Variants of a nanobody against a RelE/ParE family toxin

The target was a bacterial type II toxin-antitoxin system RelE/ParE family toxin.

Target sequence: MRIIWSPLAVDRASEIADYIAQDKPSAAEKWIDTVFSKVEQLKSSPEIGRIVPEIKDSQFRELIYGNYRIIYRIETKQISILTIRHGKQILPINEIRLQA

Starting nanobody, numbered sequentially along the chain: QVQLQESGGGLVQAGGSLRLSCTTSGFTSPISLLSWFRQAPGEEREFVGAIIVEHDDTYYADSVKGRFTISRDNAKNTFYLQMNSLKTEDTAVYYCAAEAYDEDDAEYWDTDEYWGQGTQVTVSS

Predicted starting complex, target first:
């Protein structure tokens, strides 16, 4: 299966990594490397993520990485990475569904 | 030193049950996620199920849902995989993997991943 990163997901990953890097560049590098590694696992294990409880649609799943939620959708021939959120942030469900 | 040790594997007849244990030691920060994976010879590692530790939320791959249950015993620092109604296709090496909050960089709420050595489960017909 092919992994496709949405522009929003790229922007969110960059924003989080930049925020961490202002304090500790090595922590930011580790964070982004880990995010990419976790997303790579989806190629062979699309079910590794939990169904997003706010959306209640089995195609929309999240990888749990500490307090971060990596939101993705399982499609016929690809997996789309939709956004990355902190666990306490309210998910913009309508916006996420439009990307799908 | 952080360690994960699986145990409880063995030979069991189809239709039988087996309980695997994952004993954790040396963690200095909380475990956020505990997952079970399995790998049969010549196959890719397959997700089995996980527990999100803070809420005791469990979820499973469709292939094992309804047959396998994840639980924990905090007093023993141990997580369990209860496997019921076993099938020959469940034959694999089973691994536990833990994510724990980064001790040095806890303010970023990221985690480090740790893996056990694996335990063999063989289901005979």
């Amino acid at each position: 299966m092919r992994i496709i990163w949405s522009p929003l997901a790229v922007d969110r990953a960059s924003e989080i990594a930049d925020y961490i890097a202002q304090d500790k560049p090595s922590a930011a590098e580790k964070w982004i490397d880990t995010v990419f590694s976790k997303v790579e696992q989806l190629k062979s294990s699309p079910e590794i993520g939990r169904i997003v409880p706010e959306i209640k649609d089995s195609q929309f799943r999240e990888l749990i990485y500490g307090n971060y939620r990596i939101i993705y959708r399982i499609e016929t021939k690809q997996i789309s990475i939709l956004t990355i959120r902190h666990g306490k942030q309210i998910l913009p469900i309508n916006e996420i569904r439009l990307q799908a | 030193q952080v360690q994960l040790q699986e145990s409880g594997g063995g030979l069991v007849q189809a239709g039988g049950s087996l309980r695997l244990s994952c004993t954790t030691s040396g963690f200095t920060s909380p475990i956020s996620l505990l997952s079970w994976f399995r790998q049969a010879p010549g196959e890719e590692r397959e997700f089995v199920g996980a527990i999100i530790v803070e809420h005791d939320d469990t979820y499973y791959a469709d292939s094992v849902k309804g047959r396998f249950t994840i639980s924990r015993d905090n007093a023993k620092n141990t997580f369990y995989l209860q496997m019921n109604s076993l099938k020959t296709e469940d034959t694999a090496v089973y691994y536990c993997a833990a994510e724990a909050y980064d001790e040095d960089d806890a303010e970023y709420w990221d985690t480090d991943e740790y893996w056990g050595q694996g335990t063999q489960v063989t289901v005979s017909s």

All structures and binding effects described here were computed, and none was measured.

1. With Y59Q/E99Y, the nanobody was predicted to bind far less tightly than the starting design. Tyr59 in CDR2 had hydrogen-bonded to the backbone of target Ile48 and lain against Gly49 and Arg50, while Glu99 in CDR3 had formed a salt bridge with target Lys38. The variant could not be placed reliably on the target. Losing the ring, the charge or both may have been responsible, and neither mutation was kept.

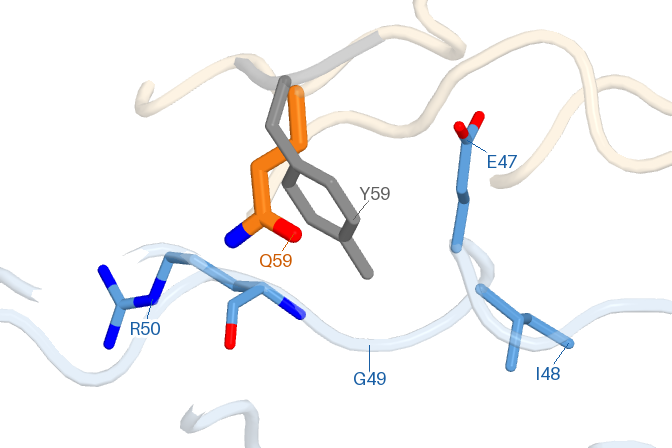
Y59Q laid onto the earlier pose near target Glu47, Ile48, Gly49 and Arg50, with the old side chain gray, the new one orange and target residues blue. Each close-up shows one of several predicted models, with close polar atoms joined by dashes; only those that persist from model to model count as bonds in the text.

2. Swapped into the starting design, Y59W/Y108R left predicted binding about the same and was not carried forward. Trp59 reproduced the tyrosine's contacts. In CDR3, Tyr108 had rested on target Ile20, Asp23 and Ala27, with hydrogen bonds to Asp23 and Tyr68, whereas Arg108 found no stable partner. Salt bridges from binder Asp102 and Asp105 also went. However, binder Trp109 took up contact with target Ile20 and Ala27, which may have compensated.

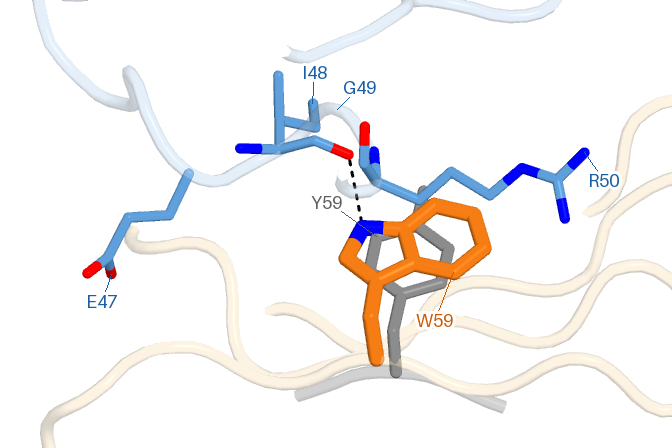
Y59W beside target Glu47, Ile48, Gly49 and Arg50.

3. Under H55D, computed binding was better, and this became the best design so far. His55 in CDR2 had made no lasting contact, but Asp55 formed a salt bridge with target Arg50. That loop arginine already paired with binder Asp57, and the gain probably came from placing more negative charge around its guanidinium group.

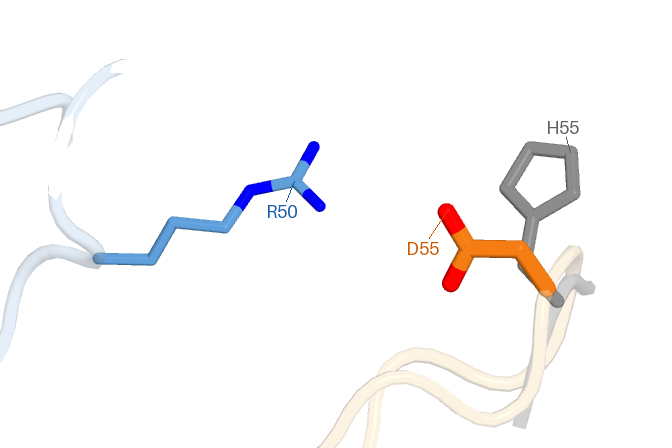
H55D beside target Arg50.

4. The T111H variant was expected to bind far less tightly than the best design so far. Thr111 in CDR3 had sat against target Tyr65 and Gly66, where a strand runs into a loop. With histidine, no dependable binding arrangement emerged, perhaps because an imidazole ring could not reproduce the fit of the small, branched threonine.

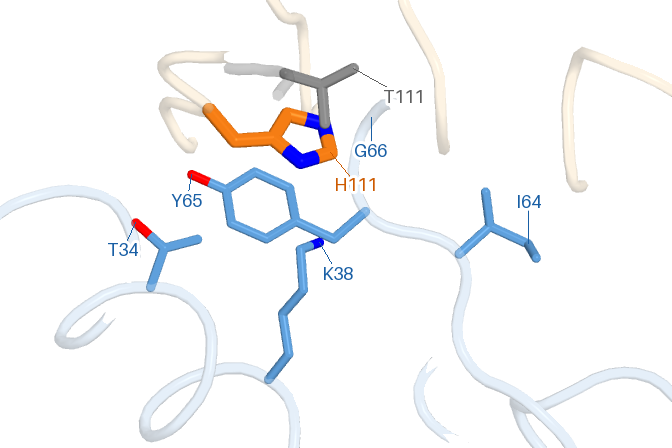
T111H among target Thr34, Lys38, Ile64, Tyr65 and Gly66.

5. With Y59T, the nanobody bound much more weakly in the model, and its position on the target became uncertain. Threonine has a hydroxyl but is probably too short to reach the backbone of target Ile48 or cover Gly49 and Arg50 as Tyr59 had. Together with the glutamine and tryptophan variants, this suggested a need for a large aromatic side chain able to donate a hydrogen bond.

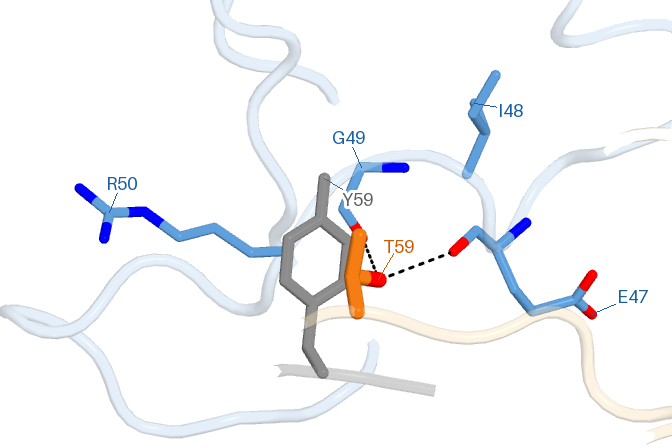
Y59T beside target Glu47, Ile48, Gly49 and Arg50.

6. Introduced into the best design so far, T111Q severely impaired predicted binding. No credible complex remained to show what replaced the threonine's contact with target Tyr65 and Gly66. Glutamine is polar too, but longer and more flexible, so polarity alone seemed insufficient here.

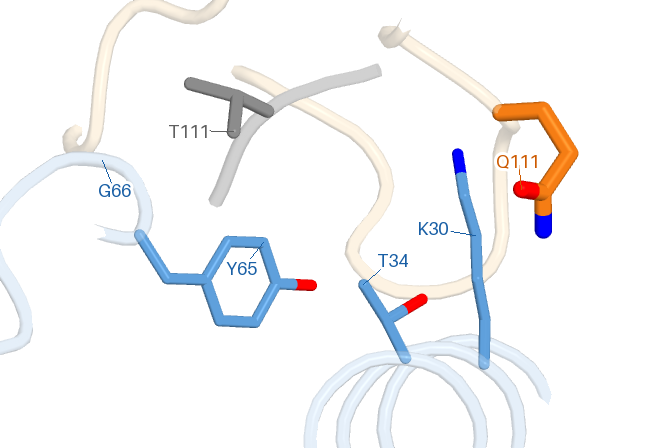
T111Q laid onto the earlier pose, with target Lys30, Thr34, Tyr65 and Gly66.

7. Under Y101F, modelled binding was worse. Tyr101 in CDR3 had leaned on target Gly66 and hydrogen-bonded to Asn67. Phenylalanine still touched both residues, but the hydrogen bond was gone. Since the two side chains differ only by a hydroxyl, that bond to the target's loop was the likely source of the difference.

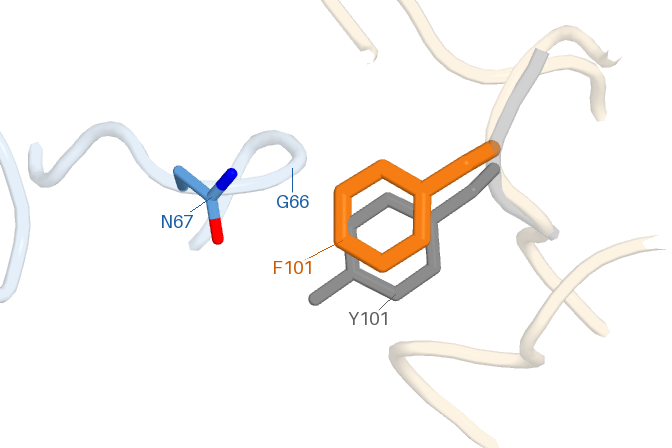
Y101F beside target Gly66 and Asn67.

8. The Y101L variant was predicted to bind less tightly than the best design so far. Leucine only grazed target Gly66 and made no hydrogen bond to Asn67. The effect spread along CDR3, where Tyr108 and Trp109 lost their backbone hydrogen bonds to target Tyr68 and Asn67, respectively. A new salt bridge from binder Asp110 to target Lys30 apparently did not make up for this.

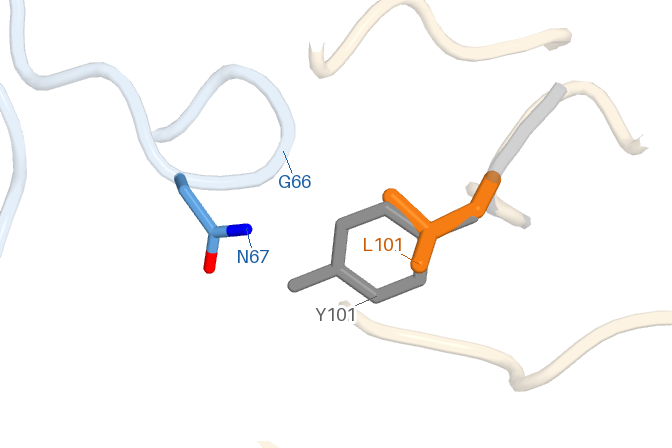
Y101L beside target Gly66 and Asn67.

9. With I52F, the nanobody was computed to bind far less tightly. Ile52 in CDR2 had nestled against target Arg50 and Ile64, an aliphatic side chain meeting a nonpolar strand residue. The variant had no well-defined placement, and a rigid phenyl ring may simply have been the wrong shape for that space.

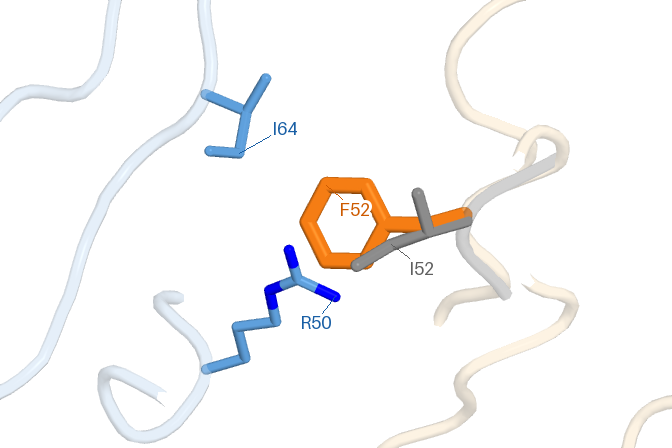
I52F beside target Arg50 and Ile64.

10. Made in the best design so far, T111G sharply reduced predicted binding. Glycine removed the side chain that had met target Tyr65 and Gly66, and the binding geometry became unreliable. Crowding could hardly explain this result, which suggested that threonine contributed something itself, through packing or by steadying CDR3.

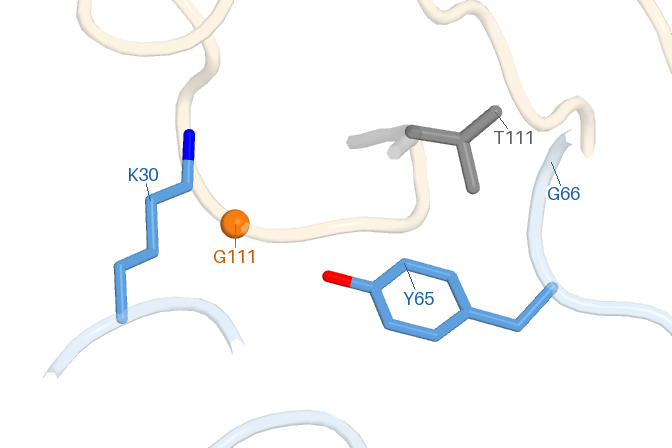
T111G laid onto the earlier pose, with target Lys30, Tyr65 and Gly66.

11. Under W109G, predicted binding improved, and the mutation joined H55D in the best design so far. Trp109 in CDR3 had lain against target Asn67 and shared a main-chain hydrogen bond with it. Glycine gave up the packing but kept the bond, while binder Tyr108 regained a contact with target Asp23 that had lapsed with H55D. The indole seemed dispensable here, and a more pliable backbone may have let the neighboring tyrosine settle.

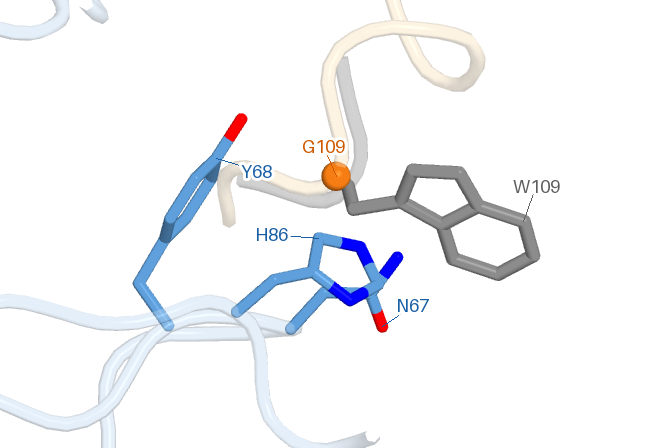
W109G near target Asn67, Tyr68 and His86.

12. The E107D/T111N variant was expected to bind much less tightly than the best design so far. In CDR3, Glu107 had been close to the like-charged target Asp23, and Thr111 had touched target Gly66. Aspartate shortened the first side chain without removing its charge, and asparagine put an amide on the second. No trustworthy complex resulted, and this variant alone could not separate the two effects.

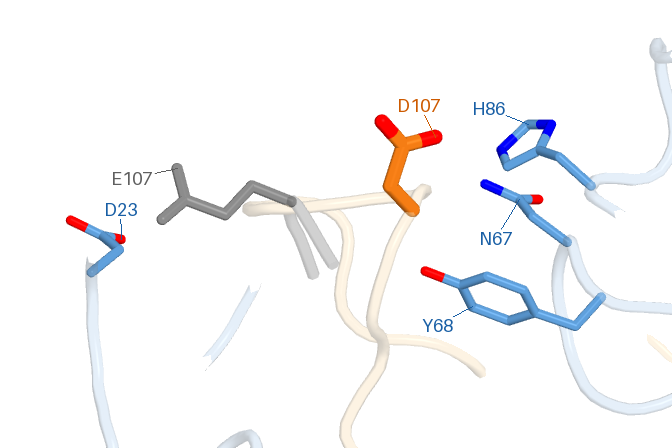
E107D laid onto the earlier pose, with target Asp23, Asn67, Tyr68 and His86.

13. With E99Y alone, the nanobody was predicted to bind far more weakly and had no convincing orientation on the target. Glu99 had paired with Lys38 on a target helix, a salt bridge that neutral tyrosine cannot make. The mutation was therefore damaging without Y59Q, although lost charge and added bulk were both plausible causes.

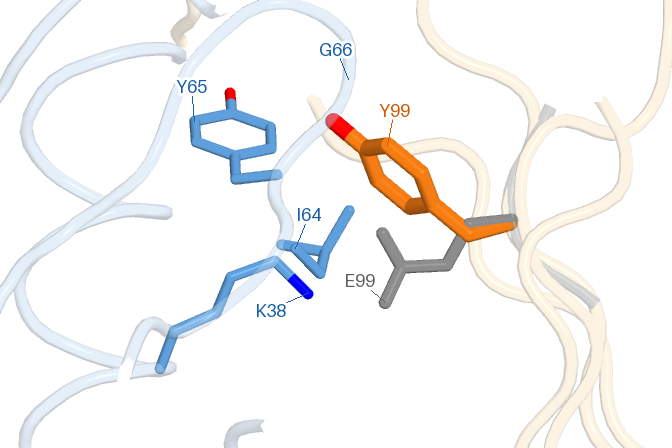
E99Y laid onto the earlier pose, with target Lys38, Ile64, Tyr65 and Gly66.

14. Swapped into the design that now carried Gly109, T111G again greatly impaired modelled binding. This time the nanobody shifted. Gly111 merely brushed target Lys30, and binder Tyr101 and Ala106 made new contacts at target Gly66 and Asn67. Meanwhile, binder Ile52 left target Ile64, and Tyr101 lost its hold on target Asn67. Thr111 thus seemed to help keep both CDR2 and CDR3 in register with the target.

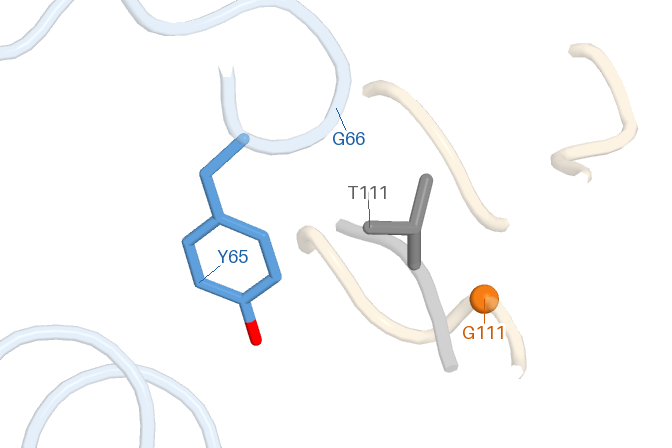
T111G beside target Tyr65 and Gly66.

15. Under T111N alone, computed binding was far worse, so E107D was not needed to explain the earlier double mutant. Where threonine had fitted against target Gly66, asparagine gave no interpretable interface. It is polar and similar in size, but lacks threonine's branched arrangement of methyl and hydroxyl, which pointed to a requirement for that particular shape.

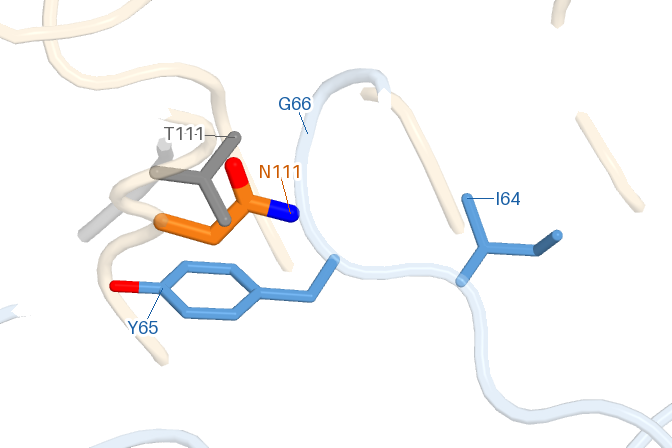
T111N beside target Ile64, Tyr65 and Gly66.

16. The Y108D variant was expected to bind far less tightly than the best design so far. Tyr108 had covered target Ile20, Asp23, Lys24 and Ala27, hydrogen-bonding to Asp23 and, through the backbone, to Tyr68. The variant's placement was unresolved, but aspartate would strip that cover and bring a negative charge near target Asp23. Arginine may have been tolerated earlier because it was positive, or because binder Trp109 was still there to fill in.

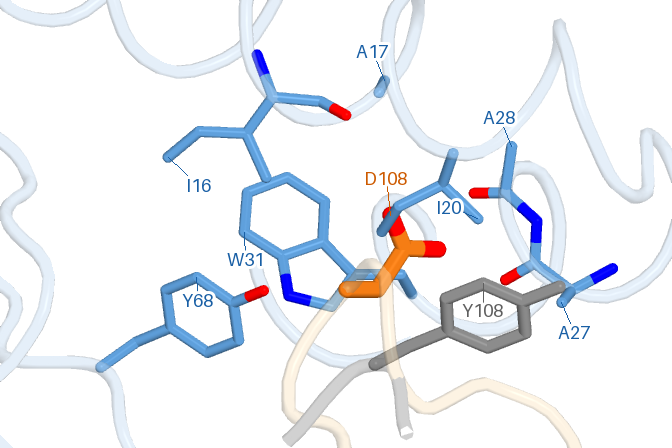
Y108D laid onto the earlier pose, with target residues including Ile20, Ala27, Trp31 and Tyr68.

17. With D105T, the nanobody was predicted to bind about as tightly as before, and the mutation was not kept. Asp105 in CDR3 had formed a salt bridge with target Lys24, whereas threonine made only glancing contact with target Ala27 and Lys30. Binder Asp110 gained a salt bridge to that same Lys30, so either one ion pair offset the other or the original contributed little.

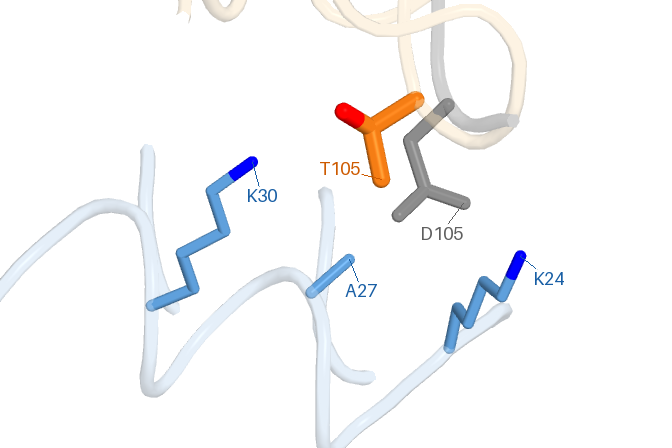
D105T near target Lys24, Ala27 and Lys30.

18. Added to the best design so far, S32T/D110I boosted predicted binding, and both mutations were carried forward. In CDR3, Asp110 had touched target Tyr65, while Ile110 lay against Ala27, Lys30 and Trp31 on a target helix, whose methyl, methylene and indole groups suit a hydrophobic partner. Binder Thr111 gained a hydrogen bond to the backbone of target Gly66, although binder Tyr101 lost its packing there, and binder Asp105 reached target Ala27. In CDR1, Ser32 had scarcely met the target and Thr32 held no contact. Ile110 was the likelier contributor, but neither mutation was tried alone.

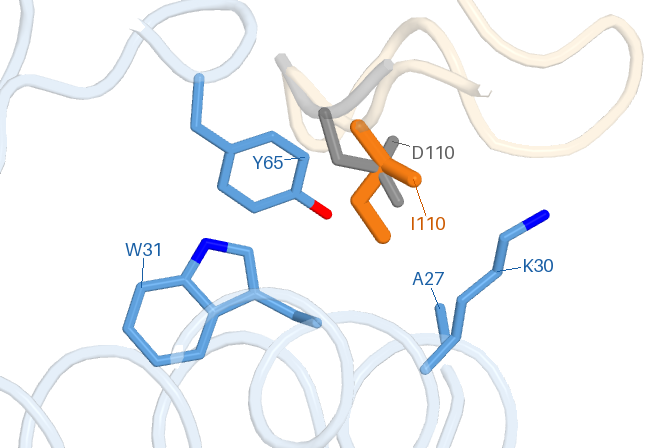
D110I among target Ala27, Lys30, Trp31 and Tyr65.

19. Under I52Y, modelled binding was worse, and isoleucine stayed. Tyrosine still contacted target Arg50 and Ile64, but binder Thr111 lost its hydrogen bond to target Gly66, and binder Asp105 came away from target Ala27. As with phenylalanine, an aromatic ring seemed to fit poorly, here perhaps nudging CDR3 out of place.

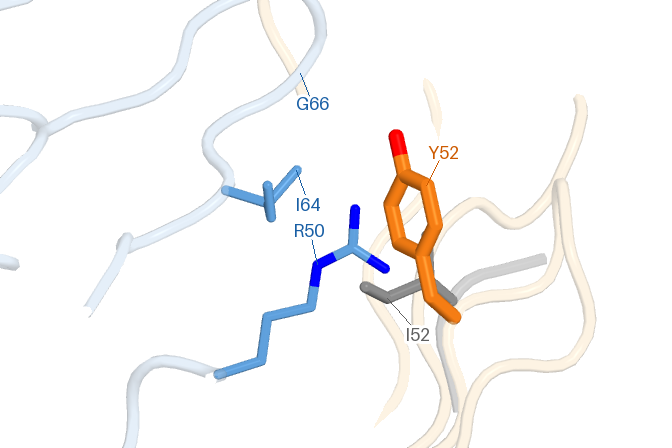
I52Y beside target Arg50, Ile64 and Gly66.

The best design overall was variant 18, which carried S32T/H55D/W109G/D110I and was predicted to bind far better than the starting nanobody.

Final sequence: QVQLQESGGGLVQAGGSLRLSCTTSGFTSPITLLSWFRQAPGEEREFVGAIIVEDDDTYYADSVKGRFTISRDNAKNTFYLQMNSLKTEDTAVYYCAAEAYDEDDAEYGITDEYWGQGTQVTVSS

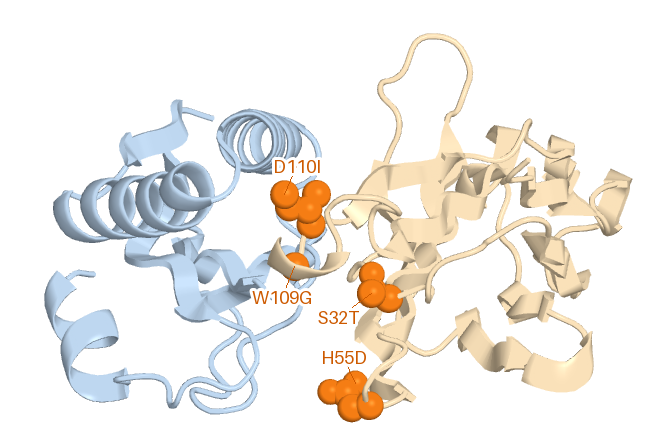
The final complex, with the target pale blue, the nanobody pale orange and the side chains changed by S32T/H55D/W109G/D110I as orange spheres.

Around the target's loop from Glu47 to Arg50, the predictions favored a CDR2 with isoleucine at 52, acidic residues at 55 and 57 facing the arginine, and an aromatic hydrogen-bond donor at 59. Framework Phe37 and Phe47 covered target Ile48, and binder Glu54 paired with target Arg69 and Lys88, though these positions, like 57, were never varied.

In CDR3, they favored glutamate at 99 for target Lys38, tyrosine with its hydroxyl at 101 for target Asn67, and threonine at 111 against target Gly66, where every replacement tried was far worse. The target surface from Ile20 to Trp31 was best served by tyrosine at 108 and probably a hydrophobic side chain at 110, with glycine between them keeping the backbone bond to target Asn67. Binder position 105 was more forgiving.

The changes to avoid, on these predictions, were aromatic rings at binder position 52, smaller polar residues at 59, tyrosine in place of the acid at 99, loss of the hydroxyl at 101, aspartate at 108, and replacing the threonine at 111.